# Side-chain swaps in a nanobody against an Anaeromyxobacter thioredoxin family protein

The site on this target, a thioredoxin family protein from an unclassified Anaeromyxobacter, mixes acidic side chains with arginines and nonpolar patches across helices, a strand and a loop. A binder has to cover the nonpolar surface while finding partners for any charges it buries. All structures and binding outcomes here were computed rather than measured.

Target sequence: LPALGALAAAPAPTASGPALVELVSRSCPICRSMEPVVAEAERGCPGAHVRRRLVEEPEGAALARRHAVRGVPTFLVLDGAGRELRRLVGAQPVDALTDALQLATGRICDARPVKGREPARGG

Starting nanobody: QVQLVESGGGLVQAGGSLRLSCAASGFTFRDYNTHWYRQAPGKEREWVAAILRSGGITHYADSVKGRFTISRDNAKNTVYLQMNSLKPEDTAVYYCNVNVRVGPGRRESYWGQGTQVTVSA

Predicted structure:
């Protein structure tokens, strides 16, 4: 967690860990439409990244086979041993991807220090 | 409109327990992570605990880990903070917080009015 300035420090990050992997193909309009949505989820979770892999390339093909992925895009949350913790199939809203990034990284992406004195206001 | 209402604060002796509640309305509660923060007099507001929208993952500040437990009940639109083994240093106004998506790349933070917790020696 926490290189969040005003908050108490979280444990130091590990160099390896669980990942969020997006399996895509070269000719996939839905996969392309997901690019800005993935970028928004990554911006909302600094330091967390979606690892994109093409199913036409050897690593993507191997992941698709190992996890029995039948269509693209498919997002896999993998632990450090490569086991699948969760799967999201097809187009996804940004909040689903943010949840997946939090599960993959153990982060709380929207826990932020509050600066200044003005309370946030609804509506 | 988004509304968060904390309750359950009060005066308690060191070593005691309190359970805070935060009732949410005006948004789809189950879609959002929920956080507790606290602010002691003269100090910056600090993050205390969070629970992800799924309820399966919780996180705590080091200063409260092992003593506080966050939980949620999506059917009641409520998040709770069970506070055990309270210390004078836990004295603060406690706020619940949600960050609601209001547009692409935009979230707004909403806060309750806060509930006072005072822990006497």
């Amino acid at each position: 967690l926490p290189a969040l300035g005003a908050l108490a420090a979280a444990p130091a990050p590990t160099a390896s860990g669980p990942a969020l992997v997006e399996l895509v193909s070269r000719s996939c309009p839905i996969c392309r439409s997901m690019e800005p949505v993935v970028a928004e989820a990554e911006r909302g979770c600094p330091g967390a990244h979606v690892r994109r892999r093409l199913v036409e390339e050897p690593e993507g093909a191997a992941l698709a086979r190992r996890h029995a992925v039948r269509g693209v895009p498919t997002f896999l949350v993998l632990d450090g041993a490569g086991r699948e913790l969760r799967r999201l199939v097809g187009a996804q809203p940004v909040d689903a991807l943010t949840d997946a990034l939090q599960l993959a990284t153990g982060r709380i992406c929207d826990a932020r220090p509050v600066k200044g004195r003005e309370p946030a206001r609804g509506g | 409109q988004v509304q968060l209402v904390e309750s359950g604060g009060g005066l308690v002796q060191a070593g005691g327990s309190l359970r805070l509640s935060c009732a949410a309305s005006g948004f789809t509660f189950r879609d959002y992570n929920t956080h507790w923060y606290r602010q002691a007099p003269g100090k910056e507001r600090e993050w205390v605990a969070a629970i992800l929208r799924s309820g399966g993952i919780t996180h705590y500040a080091d200063s409260v880990k092992g003593r506080f437990t966050i939980s949620r009940d999506n059917a009641k639109n409520t998040v709770y903070l069970q506070m055990n083994s309270l210390k004078p240093e836990d004295t603060a106004v406690y706020y619940c917080n949600v960050n609601v998506r209001v547009g692409p790349g935009r979230r707004e933070s909403y806060w309750g009015q806060g509930t006072q917790v005072t822990v006497s020696a």

Numbering runs sequentially along each chain, without an antibody scheme. Every swap was made in the nanobody, and each mutant was compared with the baseline, the best design up to that point.

## H35K

In CDR1, H35 hydrogen-bonded to target D110 and packed against it and target A111. The lysine mutant ranked lower and could not be placed on the target with confidence. Despite its complementary charge, a long, flexible lysine probably could not reproduce the ring's fit and hydrogen-bond geometry.

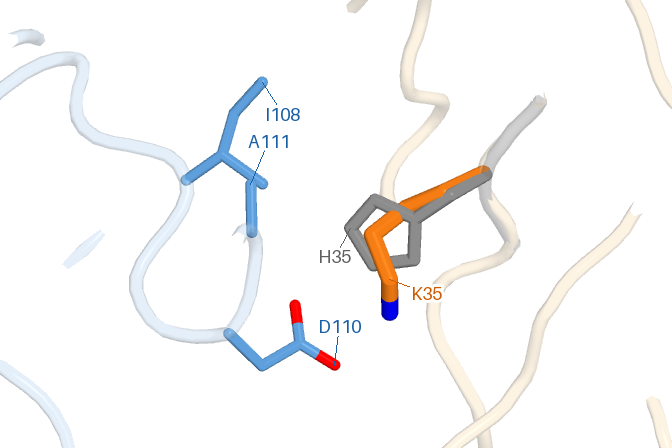
H35K overlaid on the baseline pose, with the old side chain gray, the new one orange and target I108, D110 and A111 blue. Here and below, any dashes link polar atoms that lie close in one sampled model; the text counts only contacts that most of the models share.

## I57V

I57 in CDR2 only grazed target L103. Trimming it to valine left the ranking about level, and the baseline stood. The pose shifted, but V57 made the same marginal contact, suggesting that the extra methyl group had contributed little.

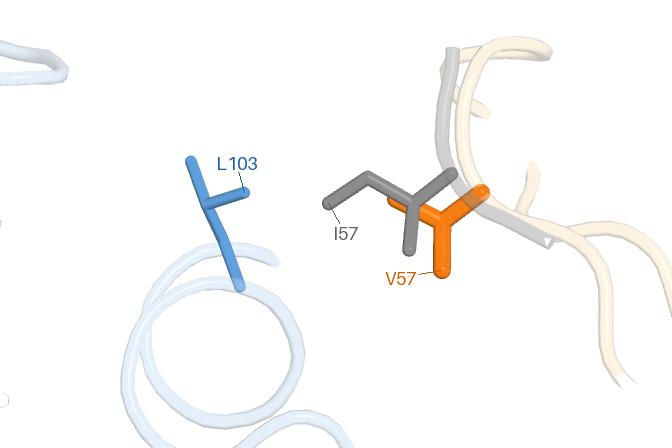
I57V beside target L103.

## D31L, R53G and S54R

Neither D31 in CDR1 nor S54 in CDR2 had a steady contact, while R53 packed on target D99 and formed a salt bridge with it. This mutant ranked higher and became the baseline.

In a shifted pose, R54 took over the salt bridge and also packed on target R86, despite their like charges. G53 had no steady contact, L31 brushed target D95, and binder I57 gained packing on target I108. Moving the arginine may have improved the fit, and D31L removed a negative charge near an acidic helix, but no swap was tested alone.

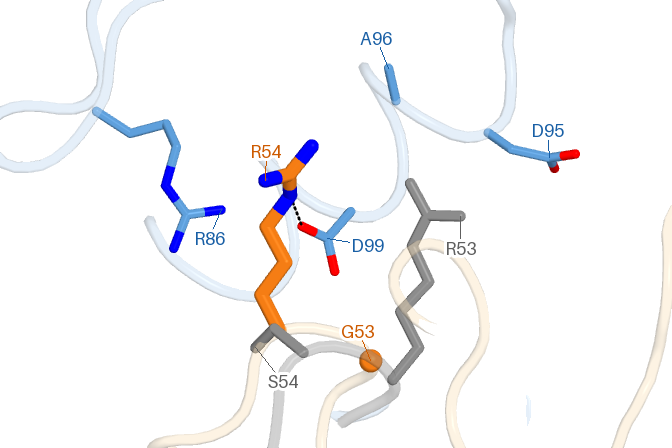
R53G and S54R near target R86, D95, A96 and D99.

## I51L, I57E and G105Y

In CDR2, I51 lay at the edge of target I108, and I57 packed on target L103, G106 and I108. The backbone of G105 in CDR3 hydrogen-bonded to target E40. The three swaps together ranked far lower, with no reliable pose. A carboxylate against a nonpolar patch, or a bulky ring in place of glycine, could each have been responsible.

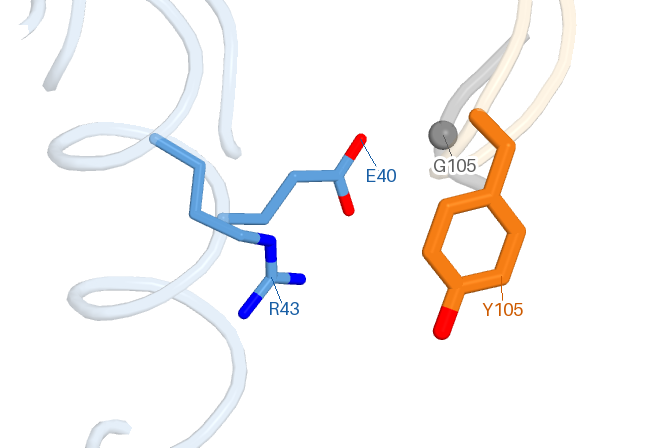
G105Y overlaid on the baseline pose near target E40 and R43.

## G53K, R54S and V102E

G53 and the CDR3 residue V102 had no steady contacts, whereas R54 paired with target D99 and lay against target R86. The ranking fell far below the baseline, and the binding mode became uncertain. Lysine at 53 apparently did not make up for losing R54, although the new charge at 102 may also have interfered.

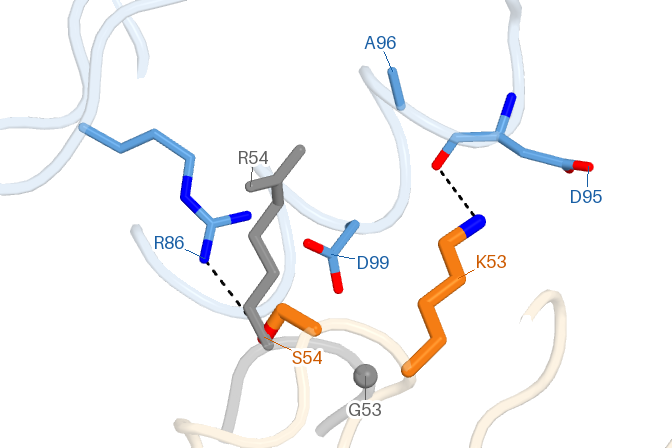
R54S and G53K near target R86, D95, A96 and D99.

## H35L, R54Y and T58I

These swaps replaced the hydrogen-bond partner of target D110, the salt-bridge partner of target D99, and a CDR2 threonine that just reached target I108. The mutant ranked far lower and yielded no dependable complex. Two target carboxylates losing their partners at once was a plausible cause.

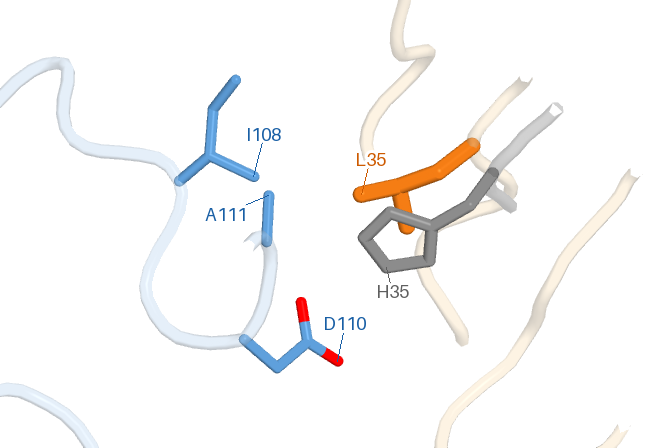
H35L beside target I108, D110 and A111.

## R54D

R54 lay between an opposite charge, target D99, and a like charge, target R86. Reversing its charge ranked far lower, leaving no credible pose. Aspartate might have complemented R86, but it would repel D99 and lack arginine's reach. Serine and tyrosine had also accompanied large drops, consistent with a preference for arginine here.

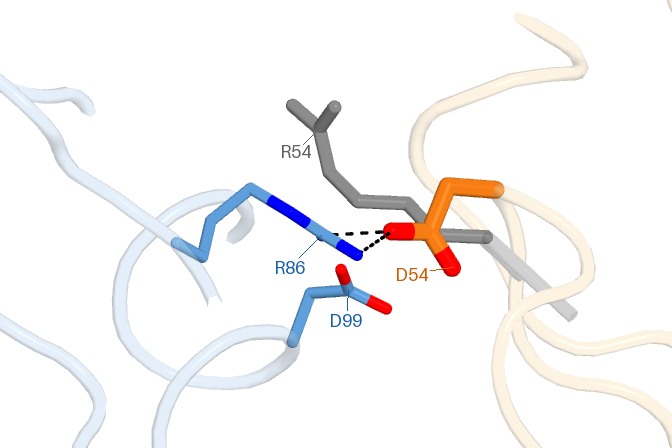
R54D with target R86 and D99.

## Y32F

Y32 in CDR1 packed on target D95 and hydrogen-bonded to it. With phenylalanine, the design ranked far lower and had no trustworthy placement. Only a hydroxyl had been removed, so the ring probably needed a hydrogen-bond donor to sit against this carboxylate.

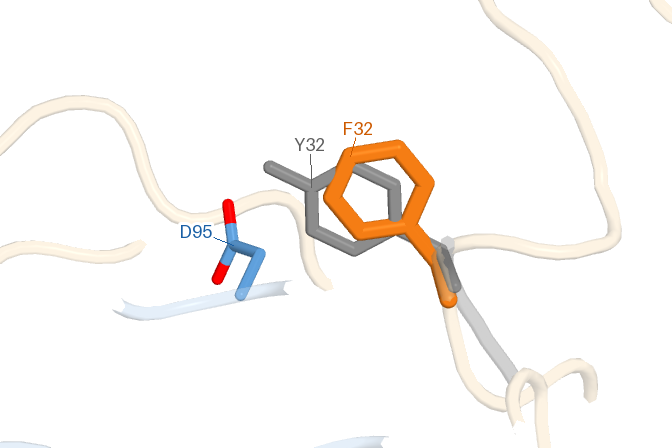
Y32F overlaid on the baseline pose at target D95.

## A50L

The methyl group of A50 in CDR2 packed on target I108. The leucine mutant ranked far below the baseline, and no convincing pose emerged. Leucine suits isoleucine chemically, so the likely problem was lack of room.

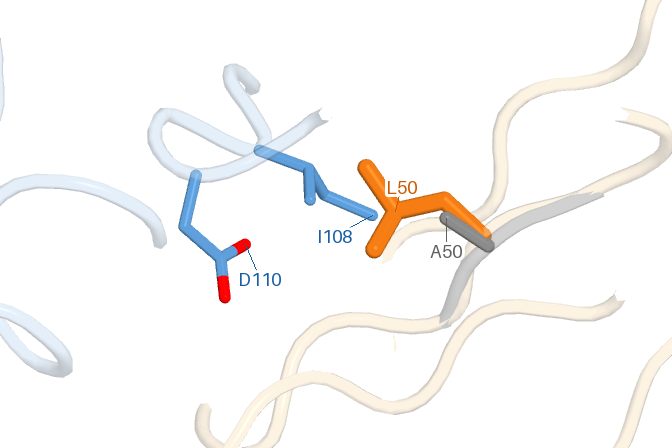
A50L overlaid on the baseline pose near target I108 and D110.

## N33Q, H35Q and G105L

N33 in CDR1 hydrogen-bonded to target Q102 and D110 and packed on target I108 and D110. H35 also engaged target D110, and the G105 backbone bonded to target E40. The combination ranked far lower, without a well-defined complex. Glutamine can still donate hydrogen bonds, but its length may have misplaced them, and leucine may have strained CDR3.

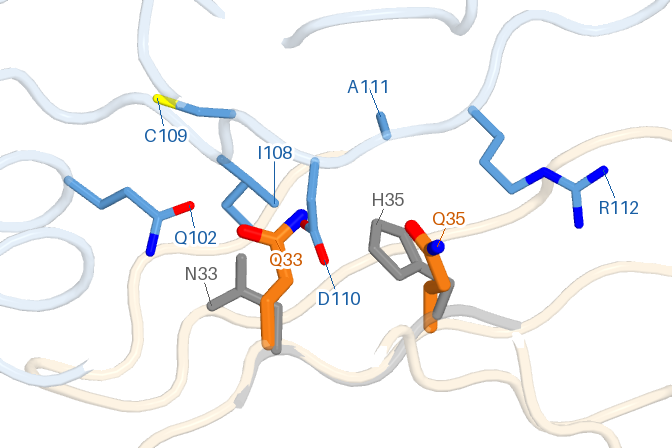
N33Q and H35Q overlaid on the baseline pose near target Q102, I108, D110 and A111.

## H59M

H59 in CDR2 hydrogen-bonded to the backbone of target G106 and packed on target I108. Methionine ranked lower. In a shifted pose it packed on target R107 and I108 but made no hydrogen bond, suggesting that packing alone did not replace a polar link to this loop.

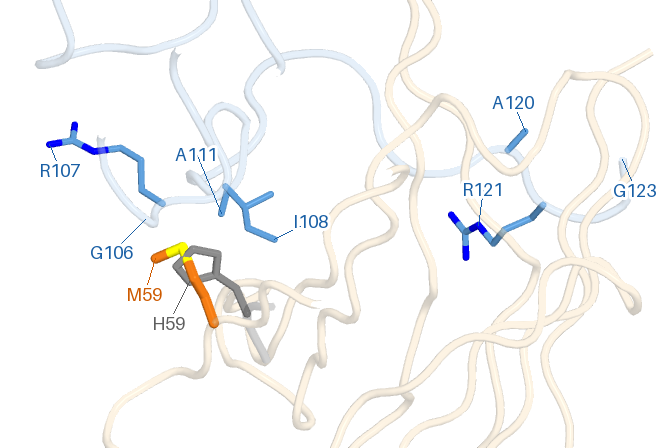
H59M near target G106, R107, I108 and A111.

## L31R and S109L

L31 touched target D95 only lightly, and S109 in CDR3 had no steady contact. The pair ranked far lower, with no pose that could be trusted. The old contacts did not explain so large a drop.

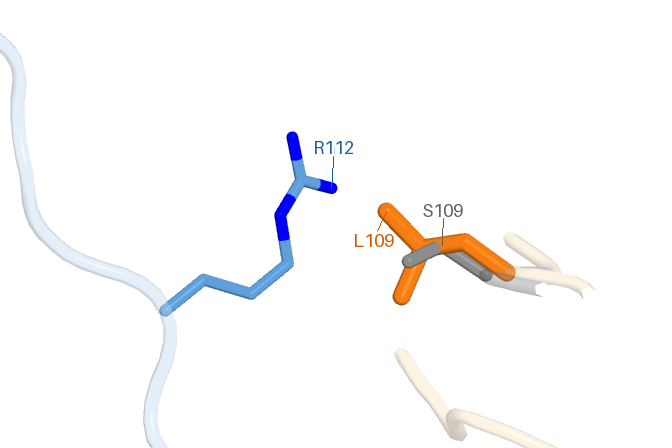
S109L overlaid on the baseline pose near target R112.

## H59E

Glutamate replaced the histidine that bonded to the target G106 backbone and lay on target I108. It ranked higher and was carried into the baseline.

The pose shifted, and E59 hydrogen-bonded to the target I108 backbone, packed on target I108 and A111, and formed a salt bridge with target R112. That arginine also gained packing from binder W47 and a backbone hydrogen bond from binder Y60, although it came near the like charge of binder K65. Unlike methionine, glutamate kept a polar link to the loop, and it added a complementary charge, which probably explained the gain.

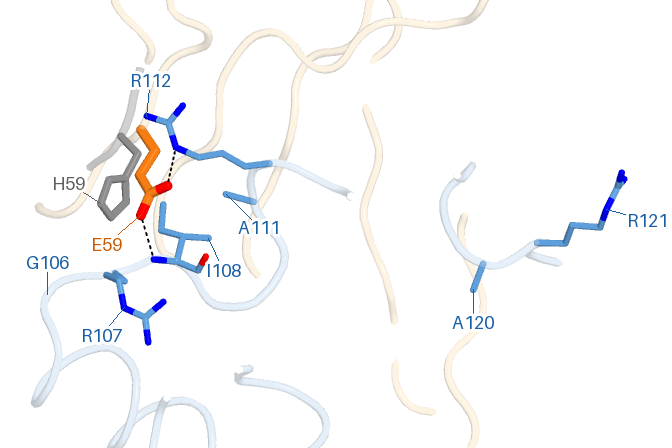
H59E near target G106, R107, I108, A111 and R112.

## L52A and I57V

In CDR2, L52 packed on target Q102 and I108, and I57 on target G106 and I108. Shortening both produced a mutant that ranked far higher and became the baseline.

The pose moved again. A52 only skimmed target D99, Q102 and I108, while V57 packed on target L103, G106, R107 and I108. The backbones of binder G53 and R54 both hydrogen-bonded to target D99. The R54 and E59 salt bridges were lost, as was the Y60 hydrogen bond.

Less bulk probably let CDR2 settle closer, trading salt bridges for backbone bonds. I57V alone had been neutral, but on a different baseline, so the gain could not be assigned to L52A alone.

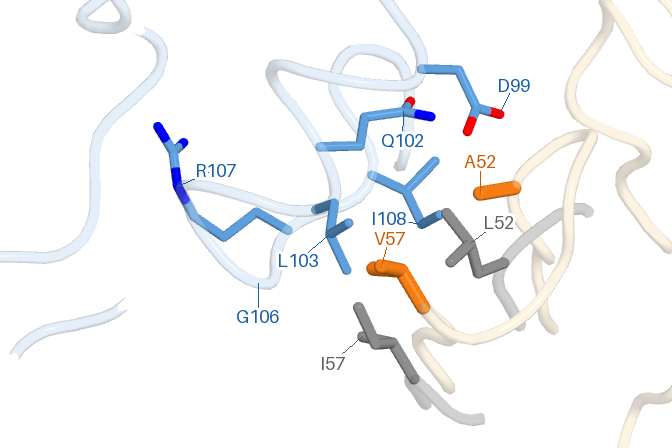
I57V and L52A near target D99, Q102, L103, G106, R107 and I108.

## Y32H, T34K and E59H

Y32 bonded to and packed on target D95, and T34 in CDR1 had no steady contact. E59 packed on target R107, I108 and A111 and bonded to the I108 backbone. This mutant ranked lower.

In a shifted pose, H32 kept both interactions with target D95, and K34 made no steady contact. H59 returned to the target G106 backbone and packed only on I108. Binder W47 lost target R112, while binder R45 gained a salt bridge with target E118. The reversal at 59 was a plausible cause, given the earlier single swap, but the other two could have contributed.

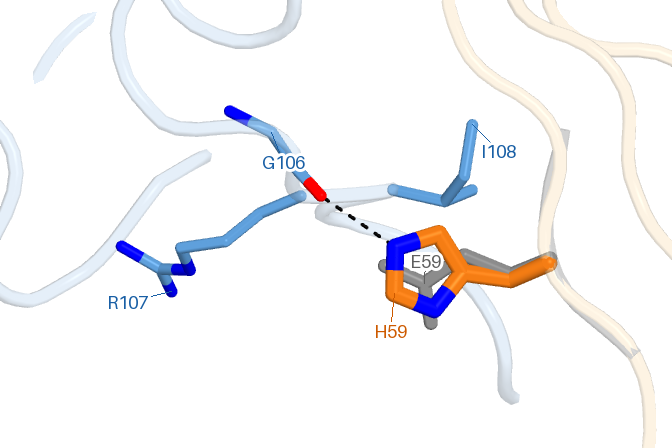
E59H near target G106, R107 and I108, with the old binder overlaid on the new pose.

## What the target wants from a binder

The best design carried D31L, L52A, R53G, S54R, I57V and H59E. It ranked far higher than the start, with a confidently predicted interface.

Final nanobody: QVQLVESGGGLVQAGGSLRLSCAASGFTFRLYNTHWYRQAPGKEREWVAAIAGRGGVTEYADSVKGRFTISRDNAKNTVYLQMNSLKPEDTAVYYCNVNVRVGPGRRESYWGQGTQVTVSA

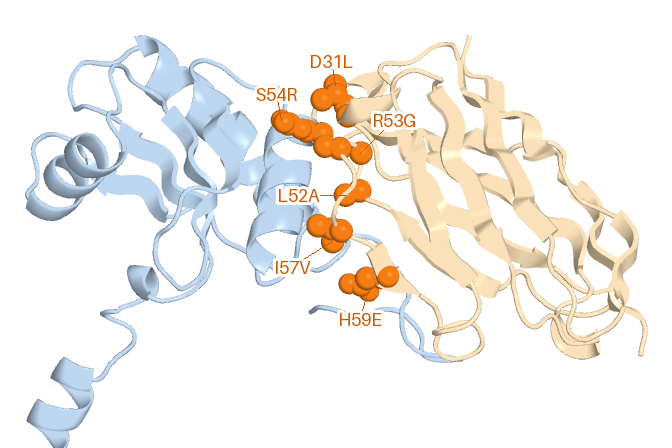
The final complex, with the target pale blue, the binder pale orange and side chains that differ from the start as orange spheres.

The predictions favored well-placed hydrogen-bond donors for the target's carboxylates: binder Y32 for D95, binder N33 and H35 for D110, and the backbone of binder G53 and R54 for D99. In CDR3, R101 and the G105 backbone met target E40, and binder R107 paired with target D95, although neither arginine was varied.

Around target I108, they favored small nonpolar side chains, with alanine at binder position 50 and the combination of A52 and V57. Arginine at 54 and glutamate at 59 were preferred, and both still packed on the target after their salt bridges were gone.

The predictions argued against added bulk at binder position 50, an acid at 54, methionine at 59, removal of the donor at 32, and replacement of H35, even by a complementary charge.